Designing a minibinder against a Cupriavidus DUF2188 protein

The starting design is a helical minibinder of 82 residues: SAEERLMREIEALARTQPDAASFADDATDRLFAFFDRRLRRARERGGSREELERIEDAFLDIWSIVEDFIDREIARRRARAR

Its target is a DUF2188 domain-containing protein from Cupriavidus: MTAPNIHVVLTAHNGWAVEVEGTDGATSHYPSLLEAVAAGEQKARLDGVELFIHGEDGAVRRHHDFRAKD

The binder's second and third helices lie against the target. Its Phe32, Phe59, Leu60 and Trp63 cover a hydrophobic patch formed by target Leu33, Leu34, Val37, Ala38 and Ile53, while acidic side chains pair with target Arg45, Arg61 and Arg62. Every structure, gain, loss and tie here is a computational estimate, not a measurement. Each step makes one or two swaps in the incumbent, the best binder so far.

1. Ser64, on the third helix, grazes target His64. Which way does affinity move with S64Q? Nowhere much, by prediction. Glutamine rests more fully against His64, but that contact seems to add little, and the incumbent stays.

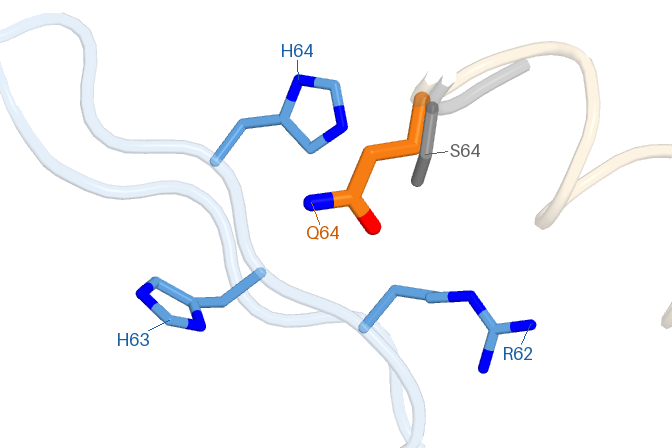
S64Q near target Arg62, His63 and His64, with the old side chain gray, the new one orange and target residues blue. Each close-up shows one of several predicted models, with close polar atoms joined by dashes; some don't hold up in repeat predictions, and the text doesn't count them.

2. Phe32, on the second helix, lies against target Leu34 and Ala38. Would you expect F32H to help engagement? Yes, it is predicted to help greatly, and this becomes the incumbent. Histidine keeps both contacts, reaches target Val37 and hydrogen-bonds to target Glu41. A polar ring probably suits this border between hydrophobic and charged surface.

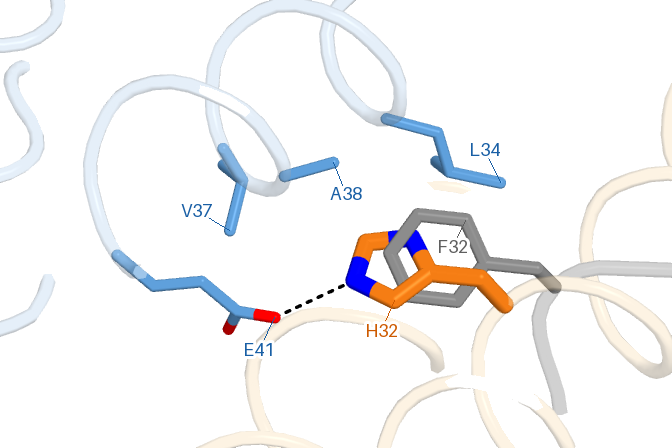
F32H with target Leu34, Val37, Ala38 and Glu41.

3. Asp61, on the third helix, forms a salt bridge with target Arg62. True or false: D61E boosts affinity? False; predicted affinity stays about level, so aspartate remains. The longer glutamate only brushes Arg62, suggesting that this bridge is dispensable.

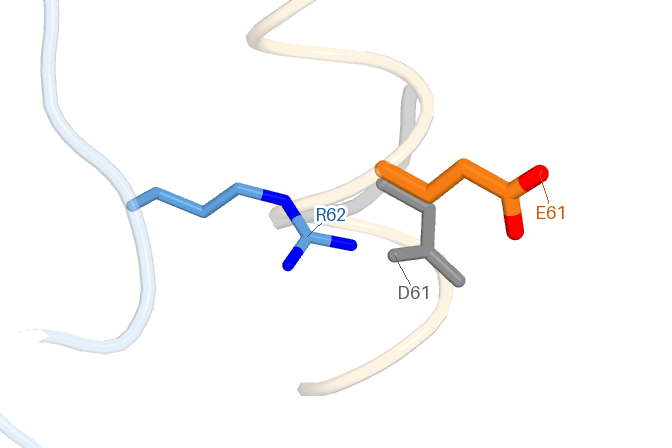
D61E with target Arg62.

4. Ile70, on the third helix, lightly touches target Arg45. Should we expect I70T to leave binding intact, or change it? Change it, for the worse, by prediction. Threonine holds no lasting contact, and binder His32 loses its hydrogen bond to target Glu41. The larger hydrophobic residue may support the interface indirectly.

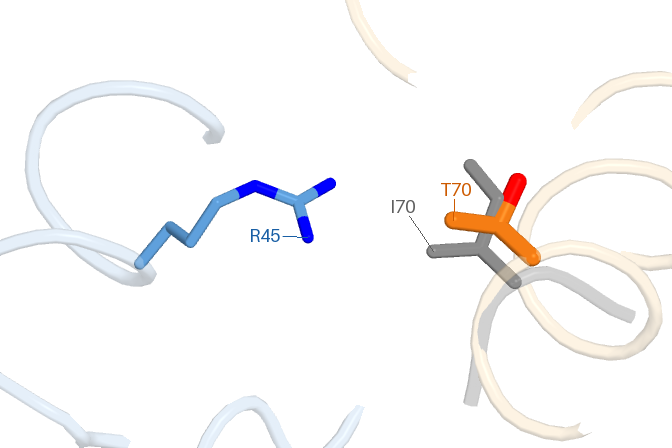
I70T with target Arg45.

5. Leu39, on the second helix, rests on target Leu34. Does the L39Y variant bind more tightly than the incumbent? Yes, more tightly as modelled, and Tyr39 is carried forward with His32. Tyrosine retains Leu34 and adds target Ser32, so its ring plausibly covers more of the patch's edge.

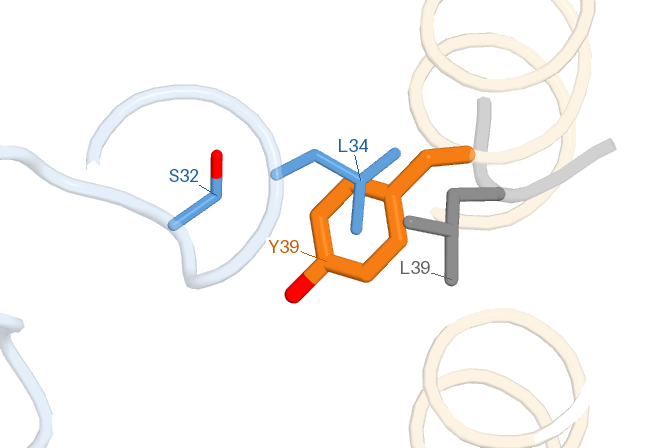
L39Y with target Ser32 and Leu34.

6. Ala24, on the second helix, sits against target Arg45. Which way does affinity move with A24L? Sharply downward, by prediction. Leucine still meets Arg45, but binder Thr28 and His32 no longer nestle against target Glu41. Hydrophobic bulk beside this charged spot may disturb how the helix settles.

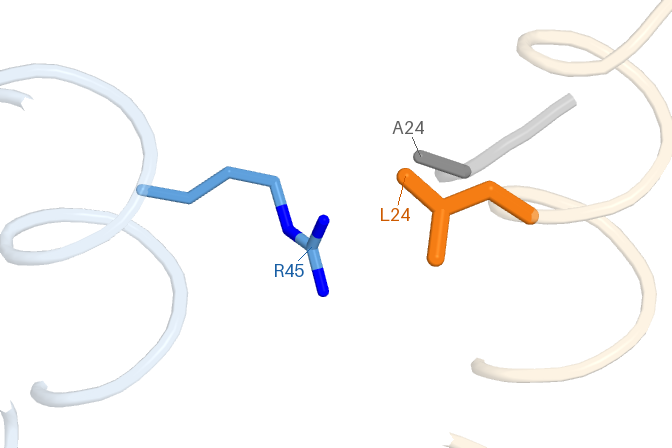
A24L with target Arg45.

7. Phe35, on the second helix, skims target Leu34. Would you expect F35Y to help? No, computed engagement seems unaffected, and phenylalanine stays. Tyrosine touches Leu34 just as lightly, and its hydroxyl apparently finds no partner on the target.

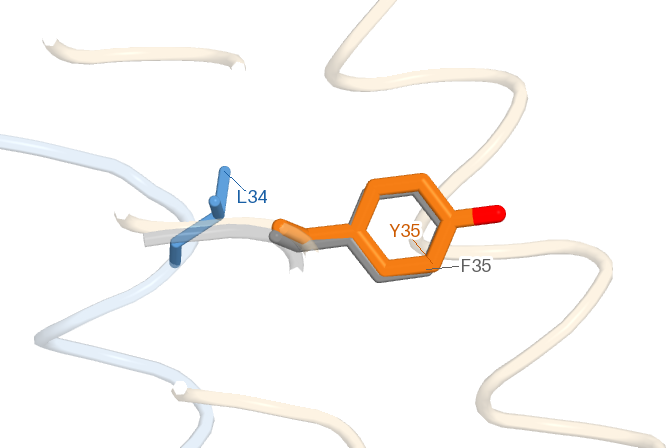
F35Y with target Leu34.

8. Binder His32 contacts target Val37, Ala38 and Glu41, hydrogen-bonding to the last. True or false: the reversal H32F boosts affinity? False; predicted affinity falls steeply. Phenylalanine keeps Val37 and Ala38, but Glu41 loses its hydrogen bonds from both this position and binder Trp63. That strengthens the case for a polar ring.

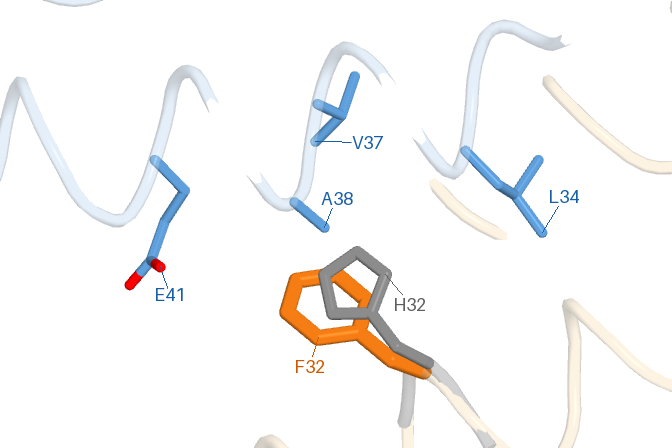
H32F with target Leu34, Val37, Ala38 and Glu41.

9. On the third helix, Phe59 covers target Leu34 and Val37, while Leu60 meets target Leu33, Ile53 and Arg62. Should F59Y with L60F leave binding intact, or change it? The prediction is a large change for the worse. The binder cannot be placed reliably, so its new contacts are unknown. The patch may lack room for larger residues, though neither swap can be blamed alone.

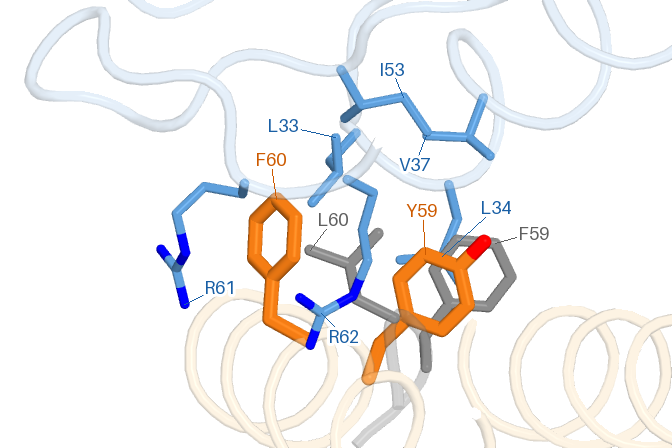
F59Y and L60F with target Leu33, Leu34, Val37, Ile53 and Arg62.

10. Asp71, on the third helix, hydrogen-bonds to target His64. Does the D71P variant bind more tightly than the incumbent? No, far less tightly as modelled. Proline makes no lasting target contact and, lacking a backbone amide hydrogen, probably distorts the helix too.

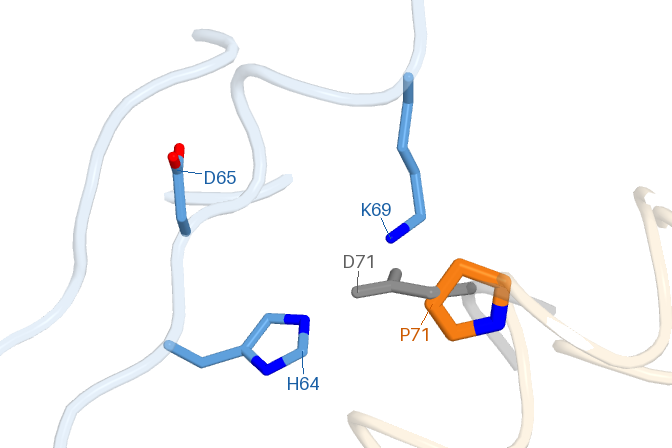
D71P with target His64, Asp65 and Lys69.

11. Arg82, in the binder's terminal loop, has no regular partner on the target. Which way does affinity move with R82Q? By prediction it stays put, and so does the incumbent. Glutamine is equally unengaged, which likely explains the tie.

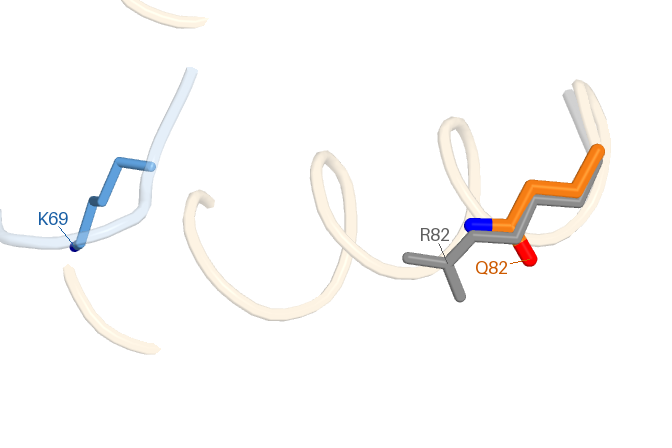
R82Q with target Lys69.

12. On the binder's third helix, Glu56 leans on target Leu33 and Asp57 forms a salt bridge with target Arg61. Would you expect E56L with D57W to help? No, the pair is predicted to hinder engagement severely. No dependable arrangement of the complex emerges. Lost charge pairing or added bulk could be responsible, but the effects cannot be separated.

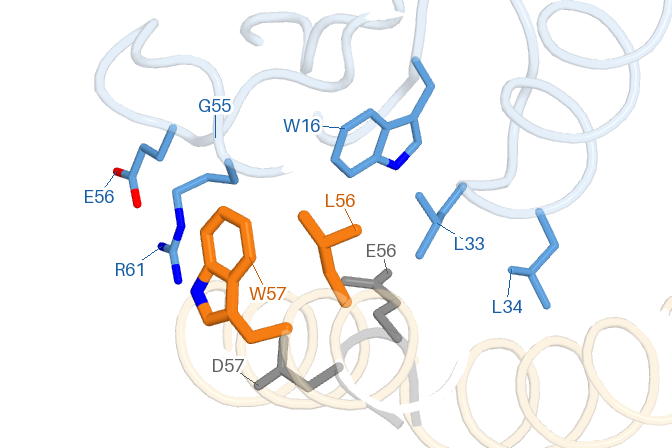
E56L and D57W with target Trp16, Leu33, Leu34 and Arg61.

13. Asp36, on the second helix, grazes target Leu34. Glu67, on the third, pairs with target Arg45 and touches target His64 and Phe66, but lies near the like-charged target Glu41. True or false: D36A with E67Y boosts affinity? False; computed affinity stays about level, and neither is kept. Alanine still grazes Leu34. Tyrosine keeps His64 and Phe66 and trades the salt bridge for a hydrogen bond to Glu41, so gains and losses may cancel.

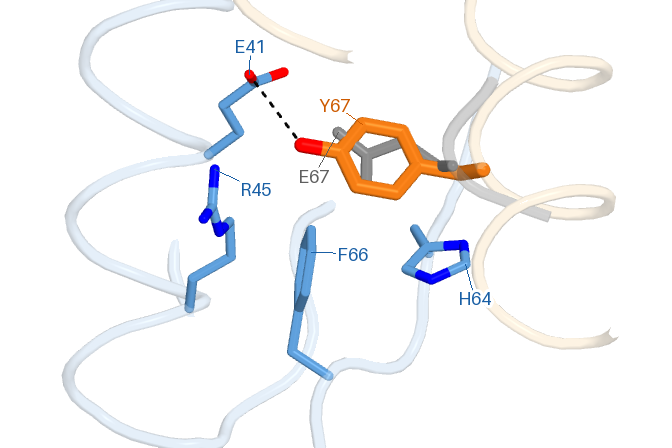
E67Y with target Glu41, Arg45, His64 and Phe66.

14. Thr28, on the second helix, rests against target Glu41. Should T28K leave binding intact, or change it? Predicted binding changes for the worse. Rather than pairing with Glu41, lysine ends up near target Arg45, where the positive charges likely repel.

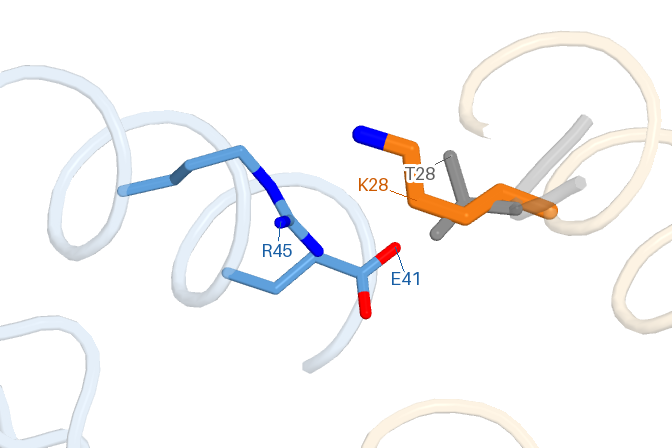
T28K with target Glu41 and Arg45.

15. On the third helix, Glu53 sits near the target's Glu56, while the binder's own Glu56 touches target Leu33. Does the variant with E53F and E56Q bind more tightly? No, much less tightly, by prediction. Phenylalanine meets target Leu10, Asn14 and Glu56, and glutamine hydrogen-bonds to the Leu33 backbone. However, the binder shifts and its His32 leaves target Val37 and Ala38, probably costing more than the new contacts repay.

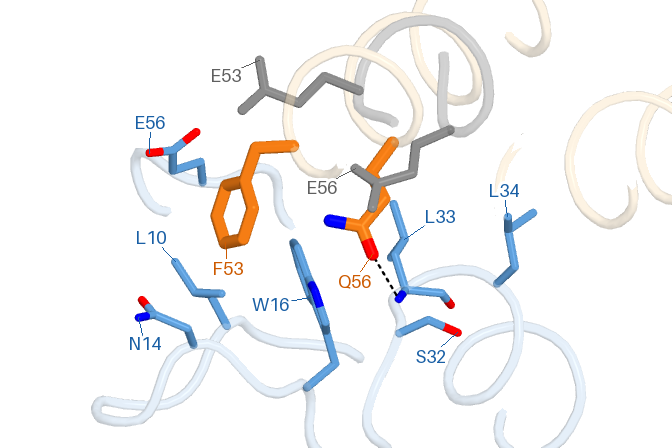
E53F and E56Q with target Leu10, Asn14, Leu33 and Glu56.

16. Binder His32 spans target Val37, Ala38 and Glu41, and binder Phe59 covers target Leu34 and Val37. Which way does affinity move with H32G and F59Y? Downward, as computed. Tyrosine keeps phenylalanine's partners, while glycine loses hold of the target. The missing histidine is the likelier cause, although neither swap is tested alone.

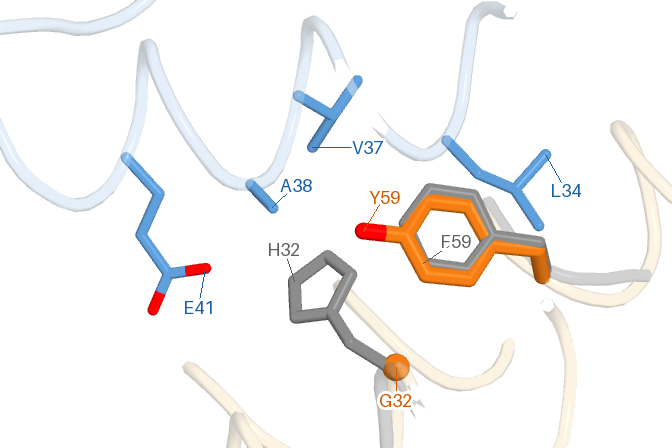
H32G and F59Y with target Leu34, Val37, Ala38 and Glu41.

17. Binder Ala24 contacts target Arg45, and binder Glu56 contacts target Leu33. Would you expect A24W with E56F to help? No, modelled engagement suffers greatly. Tryptophan finds no stable partner, while phenylalanine settles among target residues including Trp16, Leu33 and Ile53. The binder moves, again drawing its His32 off target Val37 and Ala38, which may explain the loss.

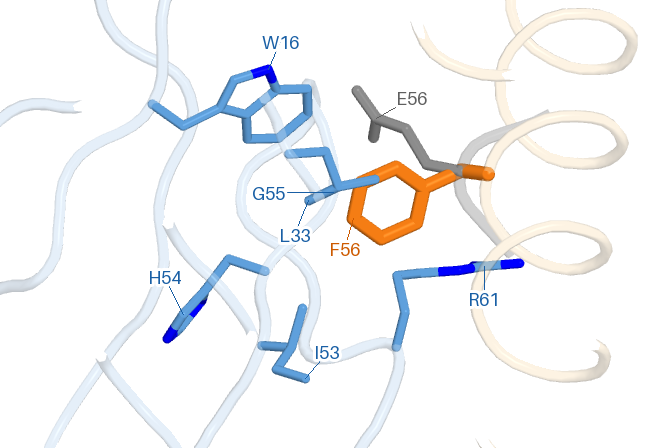
E56F with target Trp16, Leu33, Ile53 and Arg61, the old binder overlaid on the new pose.

18. Binder Ala24 and Glu67 both meet target Arg45, with Glu67 also beside target Glu41, His64 and Phe66. True or false: A24Q with E67H boosts affinity? True, predicted affinity goes up, and both swaps join the incumbent. Glutamine hydrogen-bonds to Arg45, which also gains a salt bridge from binder Asp25. Histidine keeps His64 and Phe66 and hydrogen-bonds to Glu41. Relieving repulsion while keeping Arg45 partnered plausibly helps, but the credit belongs to the pair.

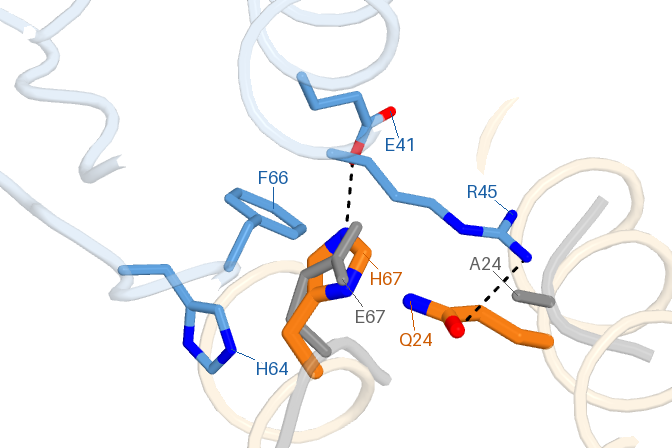
A24Q and E67H with target Glu41, Arg45, His64 and Phe66.

19. Binder Phe59 still lies over target Leu34 and Val37. Should F59W leave binding intact, or change it? Change it, much for the worse, by prediction. Tryptophan adds target Leu33, but binder His32 loses Val37, and binder Leu60 and Trp63 each lose an interaction with target Arg62. The bigger ring may wedge the surfaces apart.

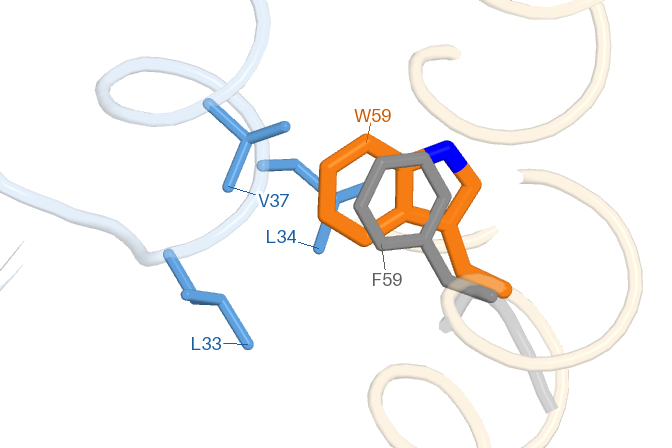
F59W with target Leu33, Leu34 and Val37.

The best design overall comes from step 18, carries A24Q, F32H, L39Y and E67H, and is predicted to bind far better than the start: SAEERLMREIEALARTQPDAASFQDDATDRLHAFFDRRYRRARERGGSREELERIEDAFLDIWSIVHDFIDREIARRRARAR

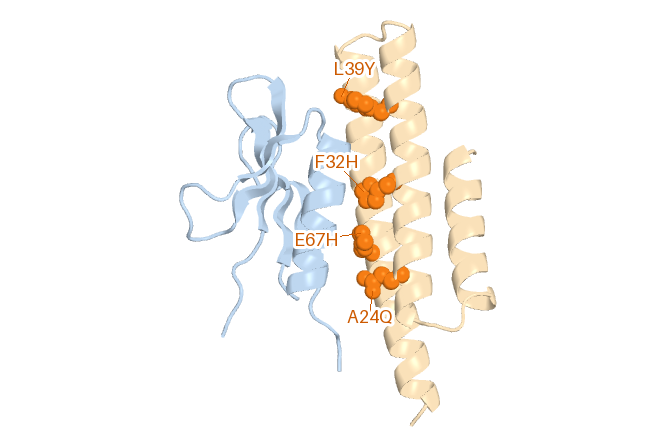
The final complex, with the target pale blue, the binder pale orange and side chains that differ from the start as orange spheres.

So what does this target want from a binder? The predictions favor a hydrophobic center, with binder Phe59, Leu60 and Trp63 over target Leu33, Leu34, Val37 and Ile53, extended by a tyrosine at binder position 39. Beside it they favor hydrogen-bond donors for target Glu41, above all histidine at position 32, the clearest single gain. Histidine at 67 and glutamine at 24 are favored together, serving target Glu41 and Arg45. Binder Asp25, Asp57 and Asp61 pair with the target's arginines, though the last bridge seems optional.

The predictions disfavor tryptophan at binder position 59, leucine at 24, lysine at 28, threonine in place of Ile70, and proline within the helix at 71. Every pair of swaps that replaces binder Glu56 also fares badly, though each adds an aromatic ring as well. Extra contacts appear to be a poor bargain when they pull the binder's His32 from its place.